# Minibinder variants against a MarR-family regulator from Sebaldella termitidis

Target, a MarR-family transcriptional regulator (possibly one domain of it): MLFINRNRYVMFAIKSLTLQLKRLLDESAANIEKDMTGIQAGIIAYINISSETGEVFQKDIEEEFNIRRSTATGILNSLEKNDMLKRESVSYDKRLKKLVLTEKSNLFCKKIRETLIADEKKLTENLTAEEIEFFLKIIAKMMKNIMY

Starting binder, 90 residues: MRKTRKEKLVEAVAKSFAEKYKKSKGKEEKEALVEKLLAKLSDMILVLGYDPEEVLQILKELADESKDPDVVEALRKVRKALKEFLKELQ

Computed backbone of the complex, before any changes:
Amino acid sequence: MLFINRNRYVMFAIKSLTLQLKRLLDESAANIEKDMTGIQAGIIAYINISSETGEVFQKDIEEEFNIRRSTATGILNSLEKNDMLKRESVSYDKRLKKLVLTEKSNLFCKKIRETLIADEKKLTENLTAEEIEFFLKIIAKMMKNIMY
Amino acid sequence: MRKTRKEKLVEAVAKSFAEKYKKSKGKEEKEALVEKLLAKLSDMILVLGYDPEEVLQILKELADESKDPDVVEALRKVRKALKEFLKELQ
Repeated sequence: MLFINRNRYVMFAIKSLTLQLKRLLDESAANIEKDMTGIQAGIIAYINISSETGEVFQKDIEEEFNIRRSTATGILNSLEKNDMLKRESVSYDKRLKKLVLTEKSNLFCKKIRETLIADEKKLTENLTAEEIEFFLKIIAKMMKNIMY
Repeated sequence: MRKTRKEKLVEAVAKSFAEKYKKSKGKEEKEALVEKLLAKLSDMILVLGYDPEEVLQILKELADESKDPDVVEALRKVRKALKEFLKELQ
């Protein structure tokens, strides 16, 4: 592993690891479905889960992922173009379109779960249970320091 | 303390499971529902990054509040299986 001066400062070490993890997750998604990203995988998973309790609309995506409407629109348009979801009218309001996953997305959800399990094991491969527990405890403490 | 959006979703999914479980007929259907709930809760944690301790706590609270003994047993079974999944993940 390349050792650099930024590893001596907590903020920069976290940023560097976060960027690498994002690349790993984007690659994991893209290996299953061309051009899929980690956030798109998350949106599909959210729709799959939340559909058990009711209809899912674009505003639900905006709120869950804390993204602007224009960003959500672009992502959902891309997913629909790639046959990962469809927009369907609801009988009680012609203006509303619910988000419905395709079978392609259902298969994607199963594959990404398996891949993320492997990714977690790889990330922690050379760590002991004690090191993992301590790391998670430190992360929780730092979160408290900056969340108000 | 007010429940977060994420906590509300976990609760809603588990309550939907409880209703389906009460209406289900036979052991195979009940087992399929348990596996379905476990998979969705696992995805909430693994894919969506939900806090596993909060998910486990919500399941415990729902089981403690339920008046249907079969639902209580099912929720506790799911909670135990989820704990085992999280332990095996590392």

The site lay on the target's helices. It offered a largely nonpolar patch (G42, A45, Y46, I49, F65) bordered by the acidic E52, E63 and E64, and a second surface around R113, L116 and I117. The binder met it mainly with helices 1 and 2, along with a loop and the end of helix 4.

All structures and binding effects described here were computed, and none was measured. Each variant was made from the current lead, the best design up to that point, and compared with it. Mutations always refer to the binder.

## 1. V13N, D43W, L48R

In the starting binder, V13 on helix 1 rested against target T53. On helix 2, D43 formed a salt bridge with target R113, and L48 sat among target G42, Y46, I49 and F65. With these three mutations, predicted binding went down, and the lead was unchanged.

The binder shifted on the target. N13 hydrogen-bonded to the backbone of target I49, W43 lay against target G42, A45, I49 and L116, and R48 paired with target E64. These gains probably could not repay the loss of the R113 salt bridge and of the leucine in the nonpolar patch, though no single mutation could be blamed.

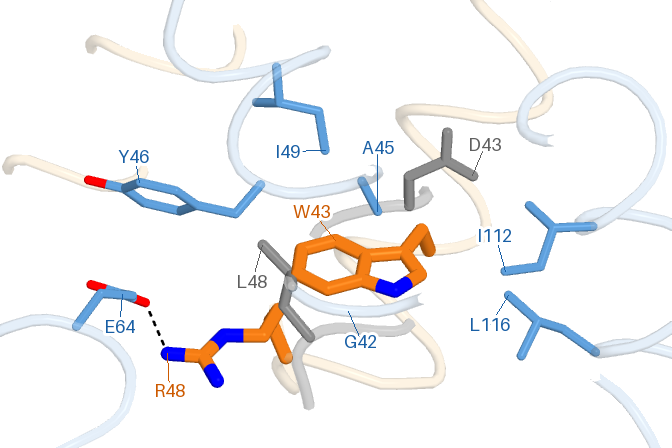
D43W and L48R near target G42, A45, Y46, I49, E64 and L116, with old side chains in gray, new ones in orange and target residues in blue. The close-ups each come from a single predicted structure, whose polar contacts are dashed; the text goes by what most predictions agree on, which may be fewer bonds.

## 2. D43E

This mutation kept the negative charge of D43, the partner of target R113, but lengthened the side chain by one carbon. Following D43E, the binder was predicted to bind more weakly, and the variant was set aside.

E43 left R113, lying instead against target A45 and I49 and hydrogen-bonding to target N48. Binder S16 and K40 also lost their hydrogen bonds to the target backbone. The salt bridge apparently depended on the short reach of aspartate as well as its charge.

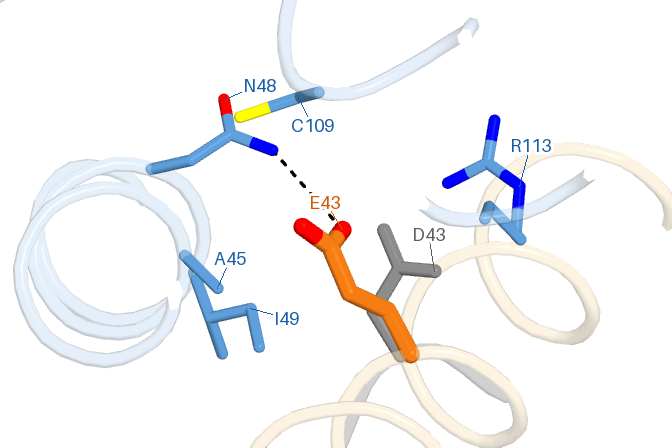
D43E with target A45, N48, I49 and R113.

## 3. S16R

S16, on helix 1, donated a hydrogen bond to the backbone of target E52. With arginine in its place, the modelled complex was about as stable as before, so the lead stayed.

R16 leaned against E52 without forming a salt bridge. Binder K20, K36 and K40 already paired with that glutamate in the lead, so another positive charge may have had little to add.

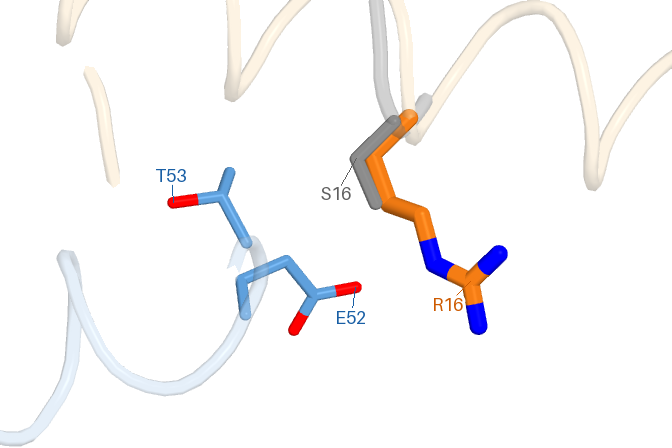
S16R with target E52 and T53.

## 4. R5Y

R5, near the start of helix 1, lay against target E63. R5Y hurt predicted binding and was not kept.

Y5 still touched E63, so the contacts alone did not explain the drop. A plausible cause was the removal of a positive charge facing the target's acidic D60, E63 and E64.

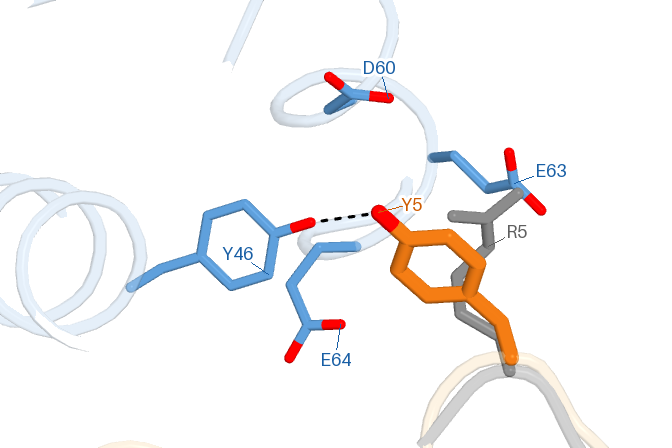
R5Y with target Y46, D60, E63 and E64.

## 5. K40R, M44L, L89N

On helix 2, K40 touched target I49, formed a salt bridge with E52 and hydrogen-bonded to the backbone of N48, while M44 also touched I49. On helix 4, L89 rested on target I117 and E120. The combination was predicted to be a roughly neutral change and did not replace the lead.

R40 kept the salt bridge and the I49 contact but lost the backbone hydrogen bond. L44 still met I49, and N89 retained only I117. The first two mutations conserved charge and nonpolar character, which may explain the tolerance, although opposing effects could have cancelled.

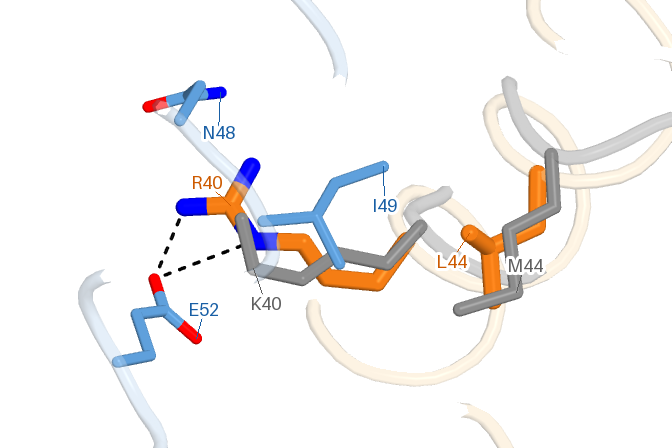
K40R and M44L with target N48, I49 and E52.

## 6. V13Q, M44W, L46F

All three positions held nonpolar contacts: V13 with target T53, M44 with target I49, and L46, on helix 2, with target L116 and I117. In the prediction, these mutations compromised binding severely, and the variant was dropped.

The binder could not be placed reliably on the target, so no new contacts could be read. Every replacement was larger than the original, making crowding a reasonable guess, but the responsible position was unknown.

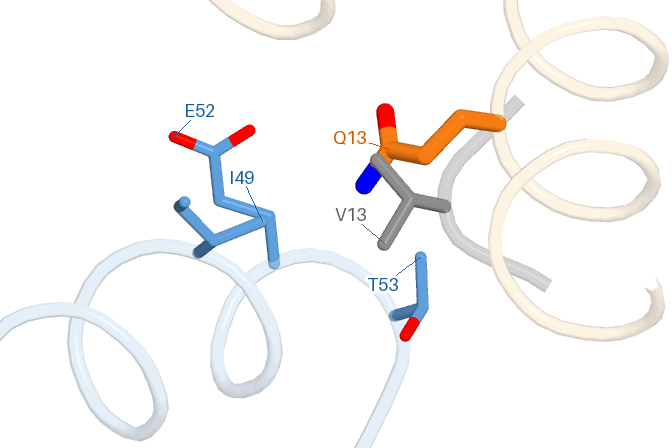
V13Q with target I49, E52 and T53.

## 7. K40Y

Here an aromatic ring replaced K40, the lysine that crossed target I49, paired with E52 and hydrogen-bonded to the backbone of N48. Predicted binding went up, and this variant became the current lead.

Y40 lay against I49 and E52 and hydrogen-bonded to E52. The gain came despite losing this position's salt bridge and backbone bond, as well as binder L48's contact with I49 and S16's bond to the E52 backbone. The ring probably covered the nonpolar I49 better than a flexible lysine or arginine, while its hydroxyl still gave the glutamate a partner.

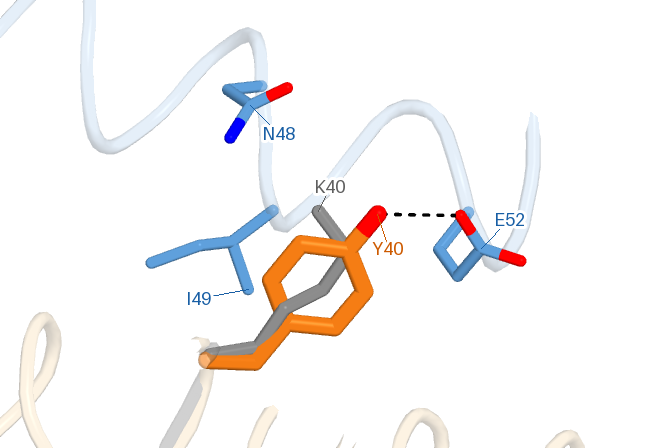
K40Y with target N48, I49 and E52.

## 8. K6R, V47A, I58V

K6, on helix 1, only grazed target E64. V47, on helix 2, sat against target A45 and L116, and I58, on helix 3, had no lasting contact with the target. Following these mutations, the binder was expected to bind more strongly, and all three were carried forward in the new lead.

R6 formed a salt bridge with E64. A47 only brushed target G42, A45 and L116, V58 stayed out of the interface, and binder L46 lost its contact with I117. The salt bridge was the most visible gain, and a smaller residue at 47 may have eased the fit between helices, but neither was tested alone.

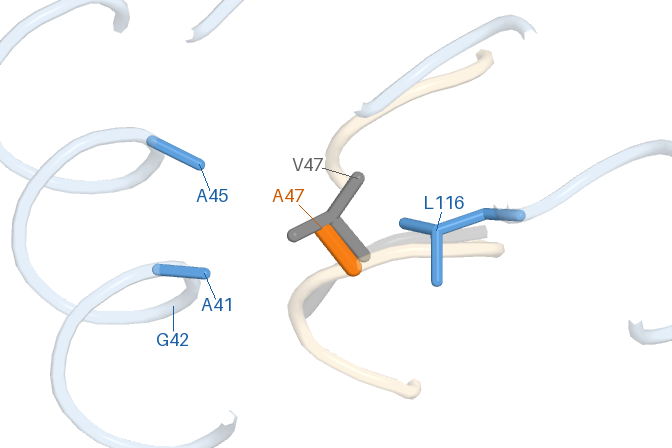
V47A with target A41, G42, A45 and L116.

## 9. D43N, L46F, L48Q

These mutations all fell on helix 2, where D43 paired with target R113, L46 touched target L116, and L48 met target G42, Y46 and F65. With them, the complex was predicted to be far less stable, and the lead was retained.

No dependable binding arrangement emerged. Asparagine removed the charge facing R113, glutamine brought a polar group to a nonpolar patch, and phenylalanine added bulk, so any of them could have contributed. L46F appeared in variant 6 as well, which made it suspect without isolating it.

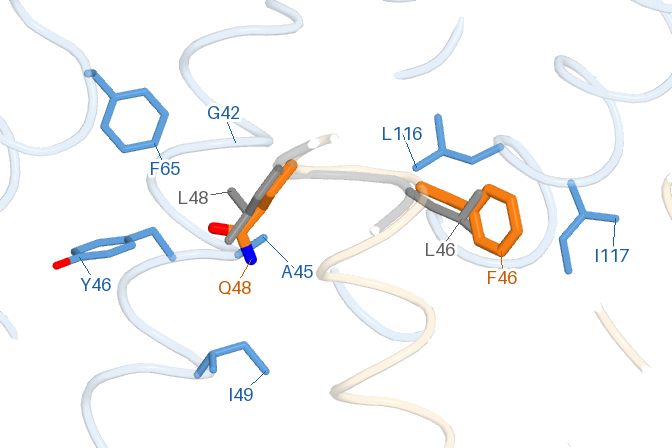
L48Q and L46F with target G42, Y46, F65, L116 and I117.

## 10. K23A

K23, on helix 1, made no consistent contact with the target. Trimming it to alanine neither helped nor hurt predicted binding appreciably, and it was not adopted.

A23 also stayed clear of the target. Alanine suits a helix, and there was presumably no interaction here to lose.

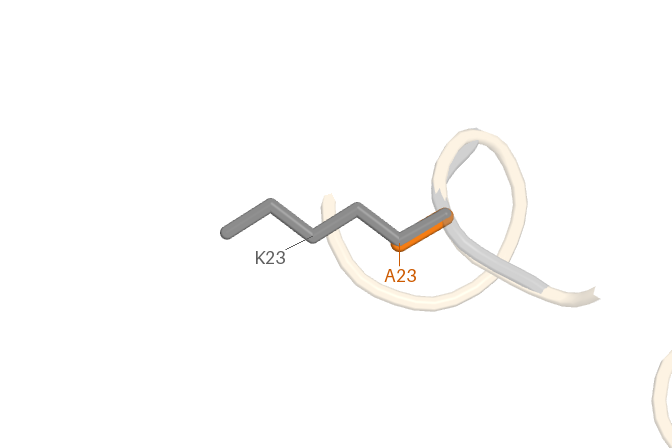
K23A, with no target residue close enough to be drawn.

## 11. I45V

I45 lay on helix 2 between the contacting residues M44 and L46, but did not itself engage the target. The calculation marked I45V as probably a neutral change, leaving the lead in place.

V45 did not engage the target either. Neighbors in a helix point in different directions, so the missing carbon probably mattered little to the binding face.

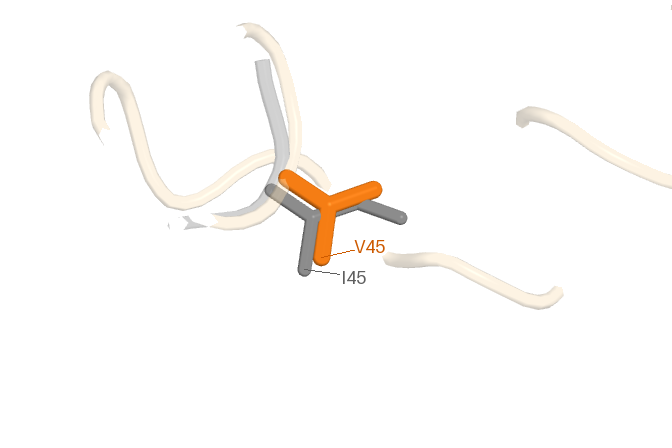
I45V, with no target residue near enough to appear.

## 12. R6H, L9I, F85P

On helix 1, R6 formed a salt bridge with target E64, and L9 lay against target Y46 and S50. On helix 4, F85 touched target I117. In the model, the three mutations appeared to compromise binding, and they were discarded.

H6 made a hydrogen bond to E64 in place of the salt bridge, I9 barely reached Y46 and E64, and P85 had no regular target contact. Proline also tends to disrupt helices. A few contacts appeared elsewhere and others vanished, but weakening at all three positions probably drove the result, in unknown proportions.

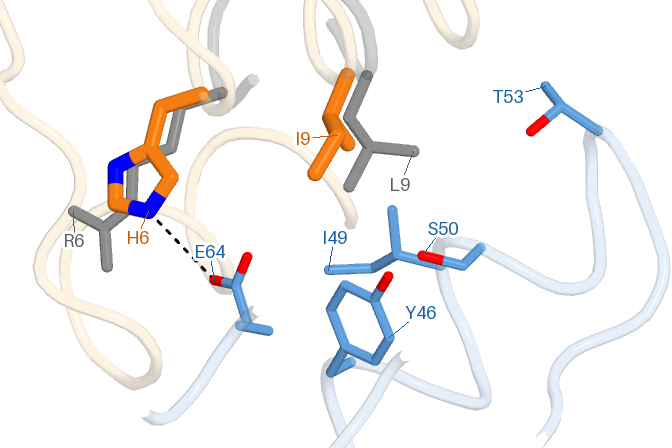
L9I and R6H with target Y46, I49, S50, T53 and E64.

## 13. K27E

This mutation reversed the charge of K27, a helix 2 residue with no sustained target contact. Computed binding stayed about level, and the lead did not change.

E27 likewise found no partner. The position was probably too far from the target's charged groups for its sign to matter.

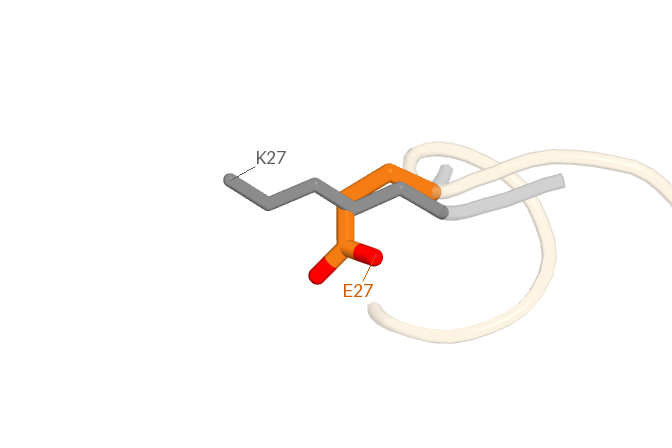
K27E, with no target residue within drawing range.

## 14. D43E

D43E was tried again, now on the lead carrying R6, Y40, A47 and V58, in which D43 still paired with target R113. The resulting binder was predicted to hold the target more weakly and was not kept.

As in variant 2, E43 lay against target A45 and I49 and lost the salt bridge. Binder S42 picked up a hydrogen bond to R113, apparently an insufficient substitute. The same result in two backgrounds strengthened the case for aspartate.

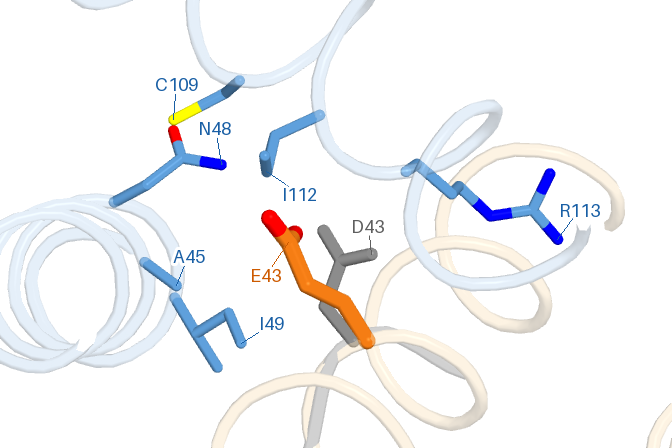
D43E with target A45, I49, I112 and R113.

## 15. F85L

F85 contacted target I117 from helix 4. With leucine there, the complex was expected to be about as stable as before, and the lead kept its phenylalanine.

L85 preserved the I117 contact. Elsewhere, binder L46 regained I117, Y40 met target N48 and E88 met target K121, while Q90 left target I132. A nonpolar side chain seemed sufficient at 85, with no need for a ring.

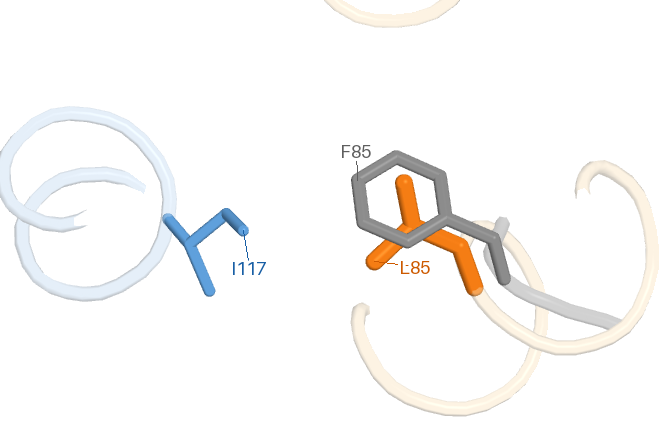
F85L with target I117.

## 16. S16D, Y50W, Q90V

In the current lead, S16 hydrogen-bonded to target E52. The loop residue Y50 lay against target E64 and hydrogen-bonded to it, and the terminal Q90 touched target I132. Together the mutations hurt predicted binding and were left out.

D16 touched target T53 but placed a negative charge close to E52, and binder V13 lost its T53 contact. W50 kept the E64 hydrogen bond and added a contact with Y46, while V90 still met I132. Repulsion at 16 was the likeliest cause, consistent with the tolerance of arginine there, although S16D was not tested alone.

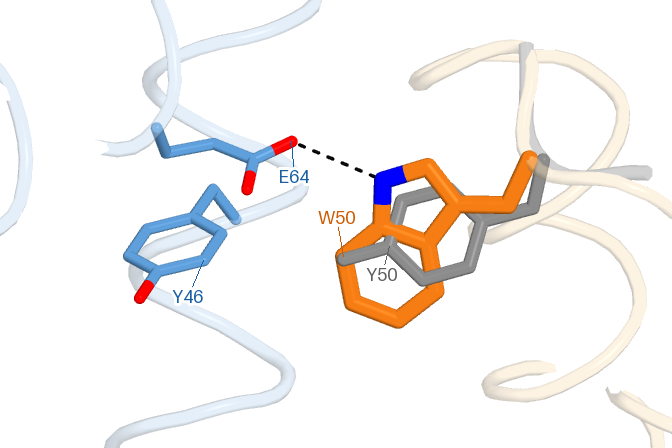
Y50W with target Y46 and E64.

## The resulting design

The best design overall was variant 8, which carried K6R, K40Y, V47A and I58V. It was predicted to bind better than the starting binder, with a confidently modelled interface.

Final sequence: MRKTRREKLVEAVAKSFAEKYKKSKGKEEKEALVEKLLAYLSDMILALGYDPEEVLQVLKELADESKDPDVVEALRKVRKALKEFLKELQ

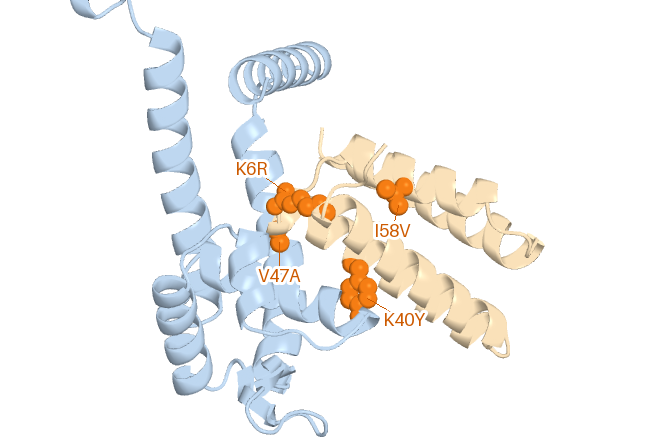
The whole final complex, with the target in pale blue, the binder in pale orange and side chains that differ from the start as orange spheres.

## What the target wants from a binder

The predictions favored a nonpolar center on helix 2, with binder L48 against target G42, Y46 and F65, M44 against I49, and L46 against L116. Alanine at 47 was compatible with this arrangement. The best-isolated preferences were tyrosine at 40, covering target I49 while hydrogen-bonding to E52, and aspartate at 43, pairing with target R113.

Around that center, the favored design met the target's acidic residues with positive charges and hydrogen-bond donors. Binder R5 formed salt bridges with target E63 and E64 in the final model, R6 and Y50 engaged E64, and S16, K20 and K36 engaged E52. Binder L9 covered target Y46 and S50, A12 and V13 met T53, and F85 and L89 met I117, with leucine also acceptable at 85. Positions 23, 27 and 45 tolerated the changes tried.

The predictions argued directly against glutamate at 43 and tyrosine at 5. With less certainty, because the mutations came in groups, they also disfavored polar or charged residues at 48, bulky rings at 44 and 46, polar replacements for V13, proline at 85, and a negative charge beside target E52.